Q: What surface does the binder cover? The target is a dITP/XTP pyrophosphatase from unclassified Euryarchaeota: MADKRTILFVTSNSGKLDEAKLALHPFGLNVESFHFNEEFPEIEEIQSSELRHVAKDKLRKAVAIVKNSSNKLGVMVEDAGFFIEALDGFPGVYSSYVHKTLGIKGIMKTLTDNKNRDACFKCVIGIHLDGEELFFEGECKGQVSEKALGTNGFGYDPIFVPNQGNGRTFAEMNREEKQKFSHRGKAMEALRAYLQGRNQSPTSNQCSGS

The starting design is a 63-residue minibinder: MPNLSVKEKSEYLEKTLNVLDRILKILAEDYGDPETRKEYEFFLEFKAQIQIEYDKAKRREAQ

In silico complex, binder last:
Amino acid sequence: MADKRTILFVTSNSGKLDEAKLALHPFGLNVESFHFNEEFPEIEEIQSSELRHVAKDKLRKAVAIVKNSSNKLGVMVEDAGFFIEALDGFPGVYSSYVHKTLGIKGIMKTLTDNKNRDACFKCVIGIHLDGEELFFEGECKGQVSEKALGTNGFGYDPIFVPNQGNGRTFAEMNREEKQKFSHRGKAMEALRAYLQGRNQSPTSNQCSGS
Amino acid sequence: MPNLSVKEKSEYLEKTLNVLDRILKILAEDYGDPETRKEYEFFLEFKAQIQIEYDKAKRREAQ
């Protein structure tokens, strides 16, 4: 029973997994997790200020560990960051580590009385597919709220108000609402569109120049 | 074909070190609070790790 419509998502984050399933399942793409203990990411392995390079490193490590994925459509990883303008983009590429160790309280303390609340979520999805590495990006601009509000979602969701979310935090939205605005929803939409385009085949002009 | 120059990496790490110094200064104002003390100690250790990577990047930049 090989399932070539299944993407193996290498993550221990159930929120990321649930959001990927929400984005891809309606289009006939199953998402299964491959979970291994994520430990503190080695800071010396982060060679880039850009999530794309972090995602690329994750993808290569994930492919090396997941050696029996030949019966799957591909192997996927995701890296996301929360970028606070008043902190010059910090935590940025360090977002998962900072959240797992400090949570959001420490960040909120550093922003007390700061008038610049601008922030951005960014996401890079990396997928190894048919011998290729592909990357899909998404971004959501917004602001850090004055208080943590809401109980939905995960990570920094309780303190992030997207610009087009009517003043609510991501954690005050259900998954379907969040998906419309979120960095991850946008990146997943790009992945889905790519995968659907591959399946529309035979009269394709095989323009090799791109 | 460098994706990120050694100079760009060292500049990013330097920015990070400056932010960590600002965070440590803010948290030090309430160091008596046990939770804030834990946060302070975390950022102090994190800064030490970033400093090591910064020093490596600066050595490579000088080569």

A: Its two helices cover the target's Phe90, Tyr94, Tyr97 and Leu102, between a polar loop around Ser48 and a charged edge at Lys109. Every structure and binding outcome here is computed, and none is measured.

Q: What does the first step, p.Asn3Tyr/p.Leu4Met/p.Lys9Leu/p.Thr16Val, do?

A: Predicted binding is improved, and this becomes the parent sequence. In the binder's opening loop, Asn3 only grazes the target's His53, whereas Tyr3 lies against His53 and Lys56 and hydrogen-bonds to Asp57. Met4 extends from the target's Ser48 to Ser49. In helix 1, Leu9 settles against the target's Gln47, and Val16 adds Tyr94 to its Phe90 contact. Burying more nonpolar surface probably helps, though no single replacement can take the credit.

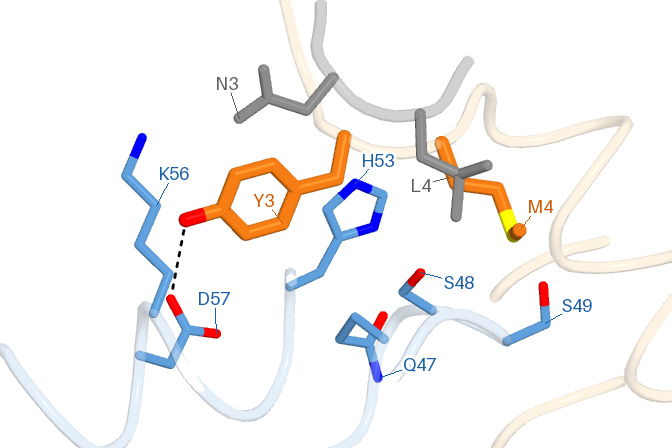
Replacements p.Leu4Met/p.Asn3Tyr near the target's Ser48, Ser49, His53 and Asp57, with old side chains gray, new ones orange and target residues blue. Only one of the repeated predictions is pictured each time, with dashes for its possible hydrogen bonds; the text counts only contacts that most of the models share.

Q: And p.Leu20Tyr/p.Arg22Gln/p.Gln49Leu?

A: It ranks far lower, with no reliable placement on the target. In the parent sequence, Leu20 rests on the target's Phe90, Arg22 hydrogen-bonds to the Ala86 backbone, and Gln49 to Tyr97. Leucine cannot keep that last bond, and tyrosine may crowd Phe90.

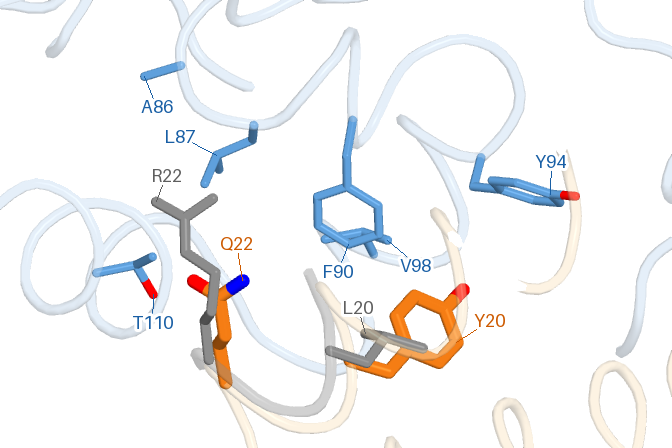
Replacements p.Leu20Tyr/p.Arg22Gln beside the target's Ala86, Leu87 and Phe90.

Q: How does p.Tyr3His/p.Met4Ser/p.Ile23Ser/p.Phe46Leu fare?

A: Predicted binding is sharply reduced. His3 and Ser4 give up the opening loop's contacts, and Ser23 leaves the target's Phe90 for Thr110. In helix 2, Leu46 keeps the target's Phe90 and Tyr97 but loses Ile43, Tyr94 and Val98. The smaller side chains probably leave the interface underfilled.

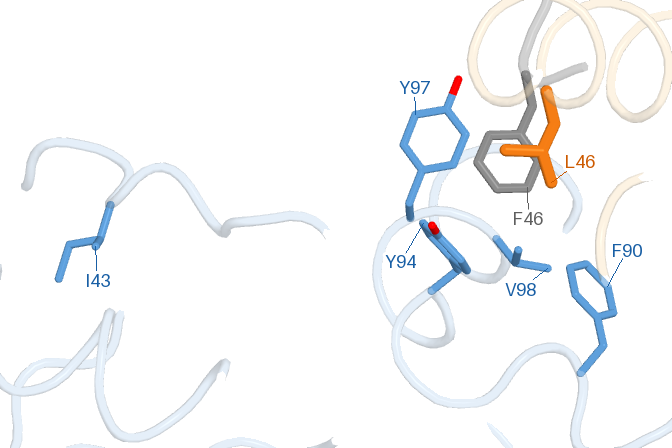
Replacement p.Phe46Leu among the target's Phe90, Tyr94, Tyr97 and Val98.

Q: What about p.Val16Ala/p.Lys38Arg/p.Glu39Asp/p.Glu53His?

A: It scores far below the parent sequence, and its position on the target is uncertain. Alanine may be too short for Val16's contacts with the target's Phe90 and Tyr94, and aspartate for Glu39's hydrogen bonds to the target backbone at Lys105 and Gly106. Glu53 touches the target's Glu44 in the parent sequence, while Lys38 has no lasting partner.

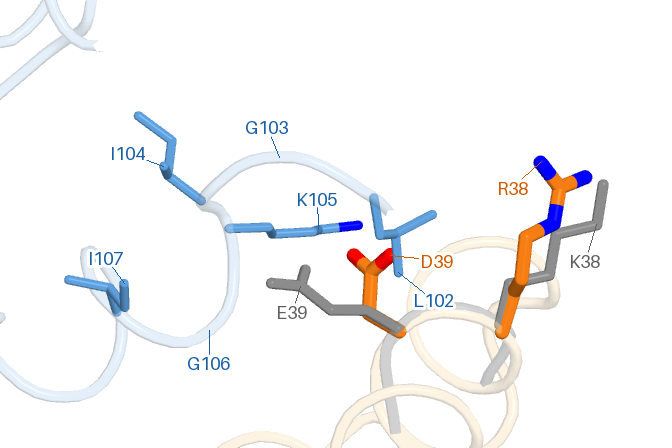
Replacements p.Glu39Asp/p.Lys38Arg, overlaid on the earlier pose, near the target's Leu102, Lys105 and Gly106.

Q: Next is p.Leu9Asn/p.Tyr12Arg/p.Leu13Gly/p.Glu35Val.

A: This ranks much lower. Tyr12 lies against the target's Ser49, Val93 and Tyr94, but Arg12 only brushes Ile46 and Tyr94. Asn9 lets go of the target's Gln47, and Gly13 and Val35 lose faint contacts. Helix 1 seems to lose its nonpolar footing, and glycine may also loosen it.

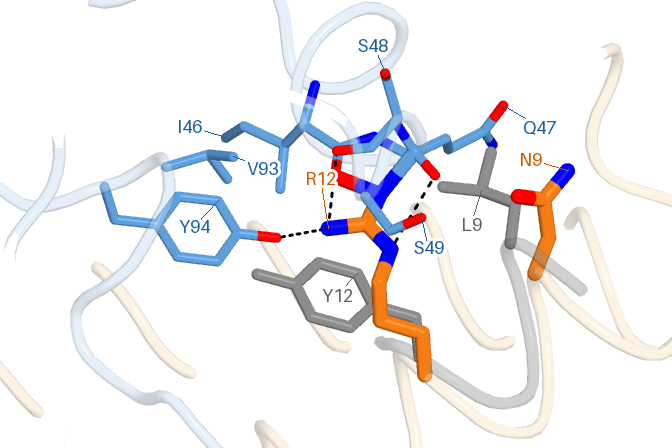
Replacements p.Tyr12Arg/p.Leu9Asn near the target's Gln47, Ser49, Val93 and Tyr94.

Q: Where does p.Tyr12Phe/p.Glu39Gln/p.Phe42Ala land?

A: It scores above the parent sequence and takes its place. Phe12 keeps a ring against the target's Ser49 and Tyr94 and trades Val93 for Ser48, so the hydroxyl appears dispensable. Gln39 hydrogen-bonds to the target backbone at Leu102 instead of Lys105 and Gly106. Ala42 largely withdraws from the target's Thr101, while the binder's Leu27 now meets Leu102. These shifts do not clearly explain the gain.

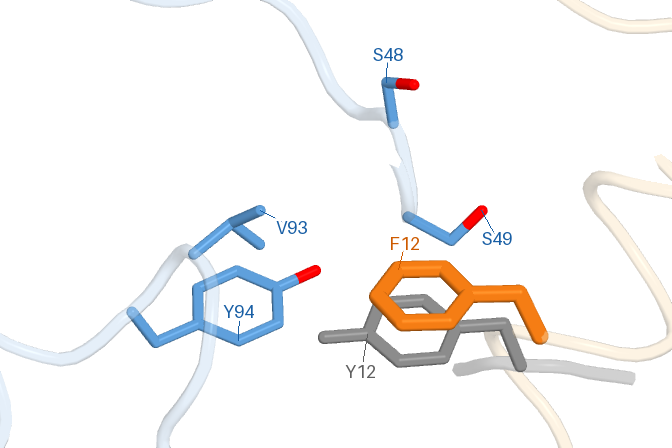
Replacement p.Tyr12Phe beside the target's Ser48, Ser49, Val93 and Tyr94.

Q: What follows from p.Leu9Phe/p.Leu27Met/p.Phe46Tyr?

A: Predicted binding is greatly reduced. Phe9 and Met27 keep their target partners, Gln47 and Leu102. Tyr46 holds the target's Tyr94 and Tyr97 but loses Phe90, perhaps because a hydroxyl fits poorly in this nonpolar spot.

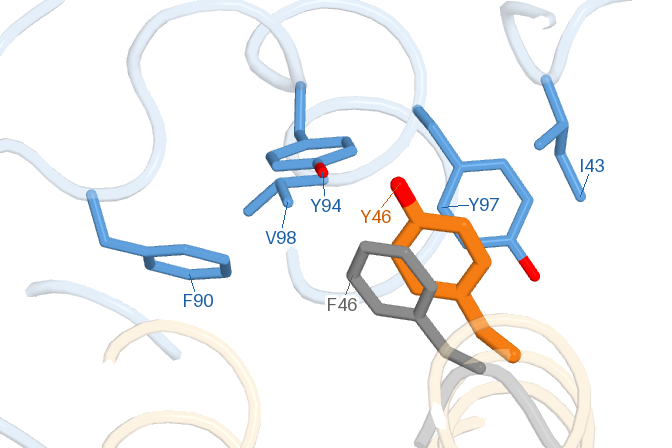
Replacement p.Phe46Tyr among the target's Phe90, Tyr94 and Tyr97.

Q: And p.Val19Trp/p.Leu27Tyr/p.Thr36Glu?

A: It ranks far lower, despite new contacts. Trp19 hydrogen-bonds to the target's Leu87 backbone, Tyr27 reaches Lys109, and Glu36 forms a salt bridge with that lysine. However, the binder's Leu20 and Phe46 both come off the target's Phe90. Bulk at the rim may prise the centre apart.

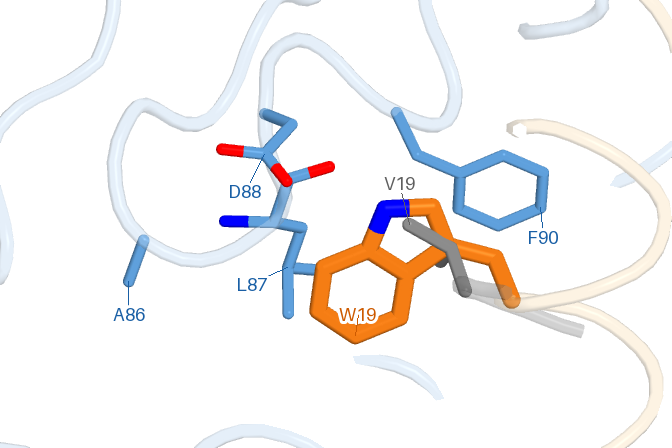
Replacement p.Val19Trp beside the target's Leu87, Asp88 and Phe90.

Q: How about p.Leu13Phe/p.Phe43Met/p.Glu53Tyr?

A: It ranks higher and is carried forward as the parent sequence. Phe13 and Tyr53 both lie against the target's Gln47, where leucine has only a glancing contact and glutamate none that lasts. Rings can cover a glutamine's flat amide, which may account for the gain. Met43 keeps the target's Leu102 but gives up Phe90 and Val98, so its own contribution is unclear.

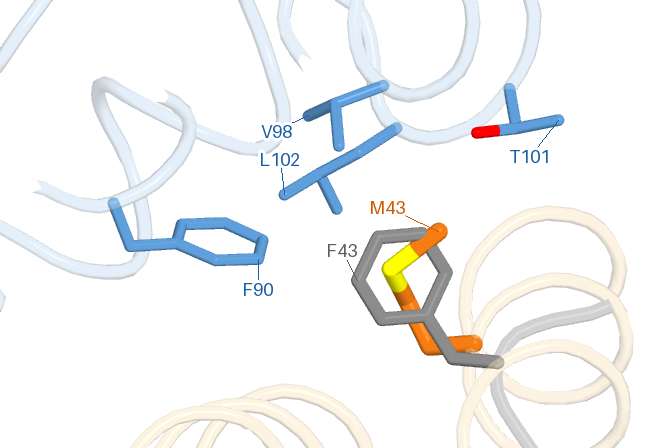
Replacement p.Phe43Met near the target's Phe90, Val98 and Leu102.

Q: What does p.Phe13Met/p.Val19Asn/p.Leu20Phe/p.Glu35Gln do?

A: It scores well below the parent sequence. Met13 still touches the target's Gln47, Phe20 stays on Phe90, and Asn19 swaps packing against Leu87 for a bond to its backbone. Neutral Gln35 forfeits a salt bridge to the target's Lys105, and the binder's Phe46 slips off Phe90. Again, a polar bond seems a poor exchange for central packing.

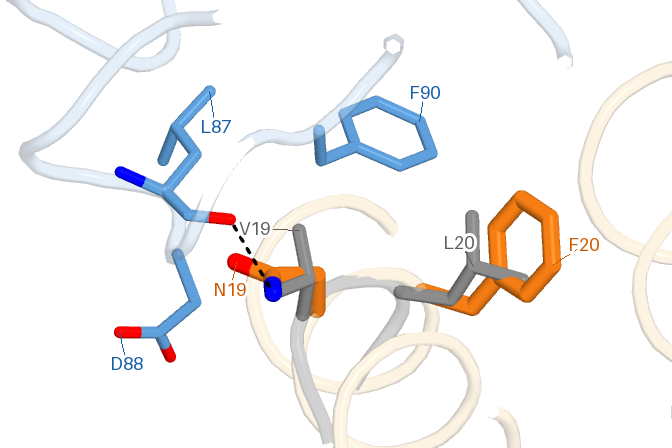
Replacements p.Val19Asn/p.Leu20Phe beside the target's Leu87, Asp88 and Phe90.

Q: Then p.Phe13Asn/p.Leu20Pro/p.Met43Val/p.Ile50Tyr?

A: Predicted binding is heavily reduced, and no dependable arrangement emerges. The original residues rest on the target's Gln47, Phe90, Leu102 and Tyr94, respectively, so much of the interface changes at once. Proline may also distort helix 1.

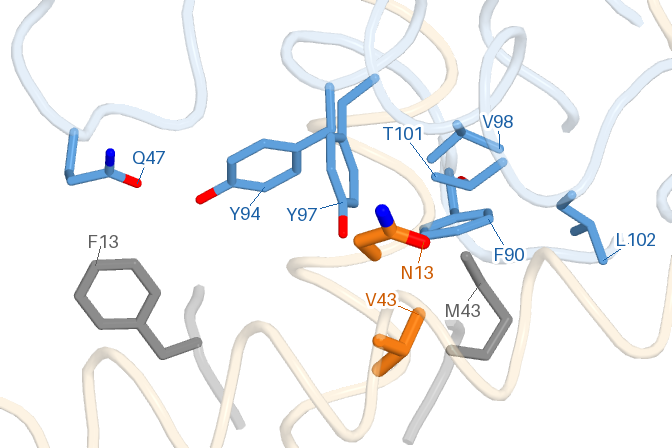
Replacements p.Met43Val/p.Phe13Asn, overlaid on the earlier pose, near the target's Gln47, Phe90 and Leu102.

Q: What happens with p.Met4Gln/p.Phe12Thr/p.Phe46Trp?

A: The design ranks much lower. Trp46 keeps phenylalanine's partners and adds the target's Val98, and Gln4 hydrogen-bonds to Ser49. Yet Thr12 loses the target's Ser48 and Tyr94, and the binder's Tyr3 leaves Ile46, Lys56 and Asp57. The damage may therefore lie near the opening loop rather than at the tryptophan.

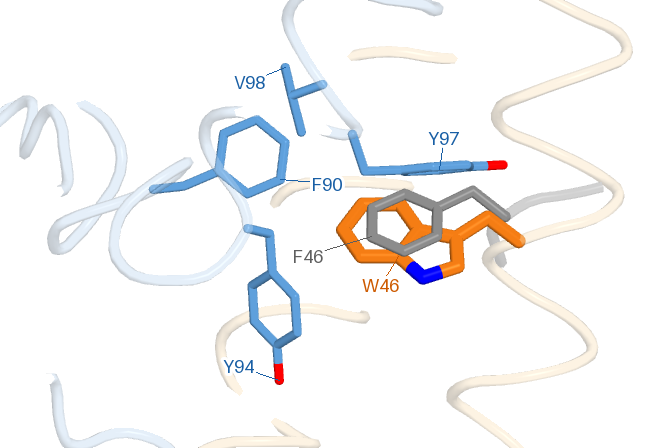
Replacement p.Phe46Trp among the target's Phe90, Tyr94, Tyr97 and Val98.

Q: And p.Phe12Ile/p.Glu35Asp/p.Ile50Val?

A: This scores far below the parent sequence. Ile12 has no stable contact, and Tyr3 loses the same partners as in the previous step, suggesting that a ring at binder position 12 helps seat the loop. The shorter Asp35 misses the target's Lys105, and Val50 leaves Tyr94.

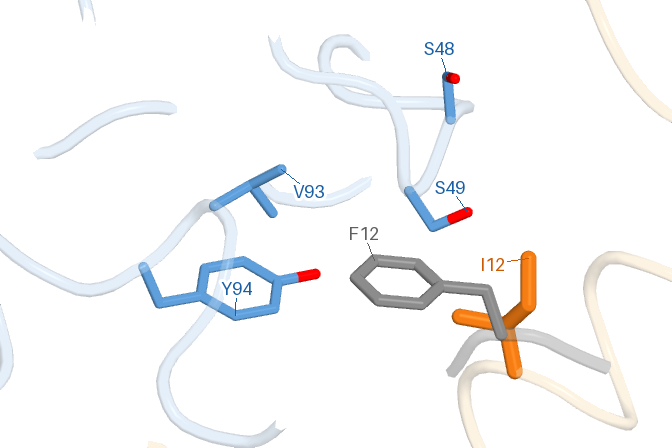
Replacement p.Phe12Ile beside the target's Ser48, Ser49 and Tyr94.

Q: How does p.Leu9Val/p.Leu20Gln/p.Arg22Pro compare?

A: Predicted binding is reduced. Gln20 leaves the target's Phe90, and Pro22 cannot make arginine's bond to the Ala86 backbone. Val9 meets the target's Gln47 as the binder's Phe13 leaves it. Met43 now reaches the target's Phe90, which may cushion the loss.

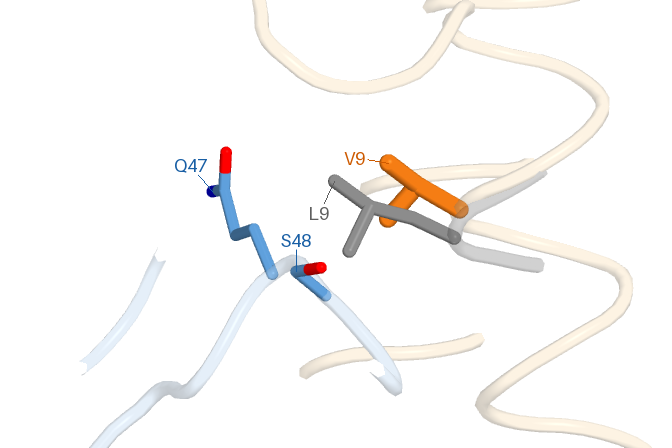
Replacement p.Leu9Val beside the target's Gln47 and Ser48.

Q: What about p.Met4Phe/p.Val19Asp/p.Leu20Asn/p.Ile26Lys?

A: It ranks far lower, and the prediction cannot place it with confidence. Asp19 and Asn20 put polar groups where aliphatic side chains cover the target's Leu87 and Phe90. Lys26 may be repelled by the target's Lys109, which Ile26 lies against. Whether Phe4 can stand in for Met4 on the target's Ser48 and Ser49 is unknown.

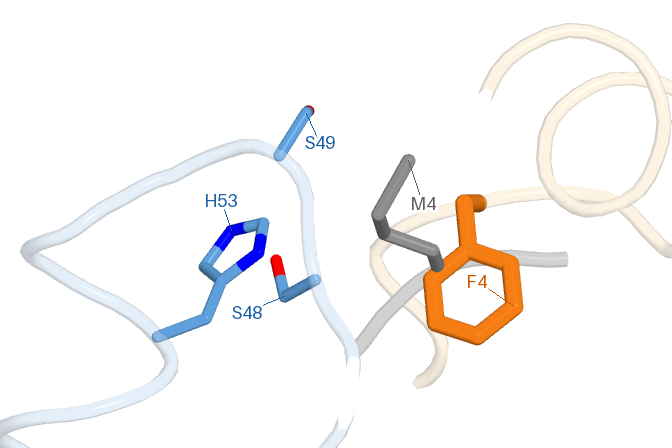
Replacement p.Met4Phe, overlaid on the earlier pose, near the target's Ser48, Ser49 and His53.

Q: And p.Leu9Gln/p.Phe13Leu/p.Ile50Trp?

A: It scores below the parent sequence. Gln9 still skims the target's Gln47, Leu13 still rests on it, and Trp50 adds a hydrogen bond to isoleucine's contact with the target's Tyr94. The contacts offer no clear reason for the drop.

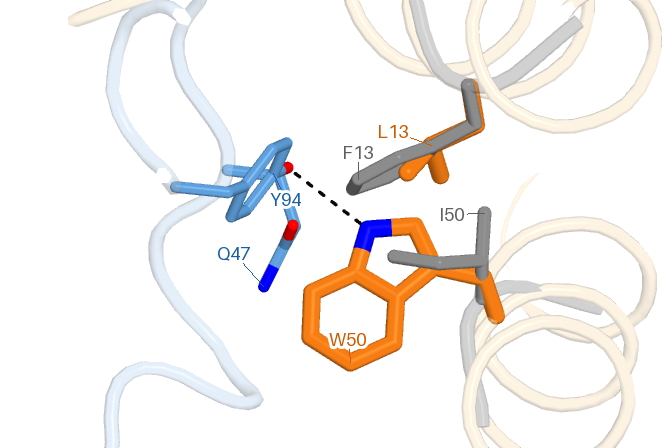
Replacements p.Ile50Trp/p.Phe13Leu beside the target's Gln47 and Tyr94.

Q: Which design comes out best overall?

A: The one combining p.Asn3Tyr/p.Leu4Met/p.Lys9Leu/p.Thr16Val, p.Tyr12Phe/p.Glu39Gln/p.Phe42Ala and p.Leu13Phe/p.Phe43Met/p.Glu53Tyr. It ranks far higher than the start, with a confidently predicted interface: MPYMSVKELSEFFEKVLNVLDRILKILAEDYGDPETRKQYEAMLEFKAQIQIYYDKAKRREAQ

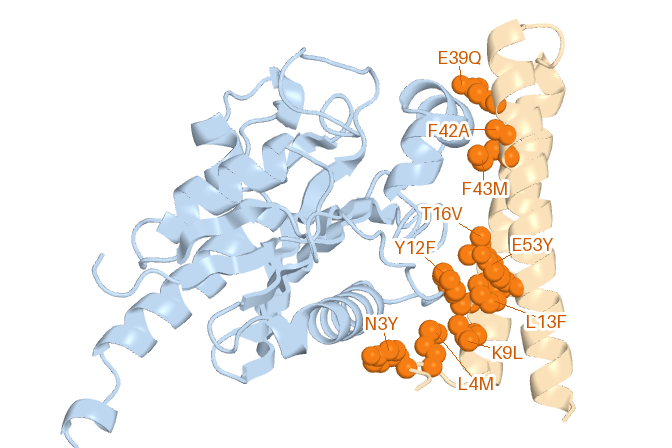
The final complex, with the target pale blue, the binder pale orange and side chains differing from the start as orange spheres.

Q: So what does this target want from a binder?

A: The predictions favor a close-fitting nonpolar centre, with the binder's Val19, Leu20, Ile23 and Phe46 around the target's Phe90, and Val16, Phe46 and Ile50 on its Tyr94. The binder's Leu27 and Met43 cover the target's Leu102. Toward the target's Gln47 to Asp57 stretch, they favor rings at binder positions 3, 12, 13 and 53, with Met4 alongside.

Polar contacts sit at the rim. The binder's Asp30 and Glu35 pair with the target's Lys109 and Lys105, while its Arg22 and Gln39 hydrogen-bond to the target backbone.

The predictions disfavor polar or bulkier residues at binder positions 19 and 20, losing the ring at 12, and giving up Phe90 packing for an extra hydrogen bond or salt bridge. Because replacements always come in groups, each of these preferences remains an inference.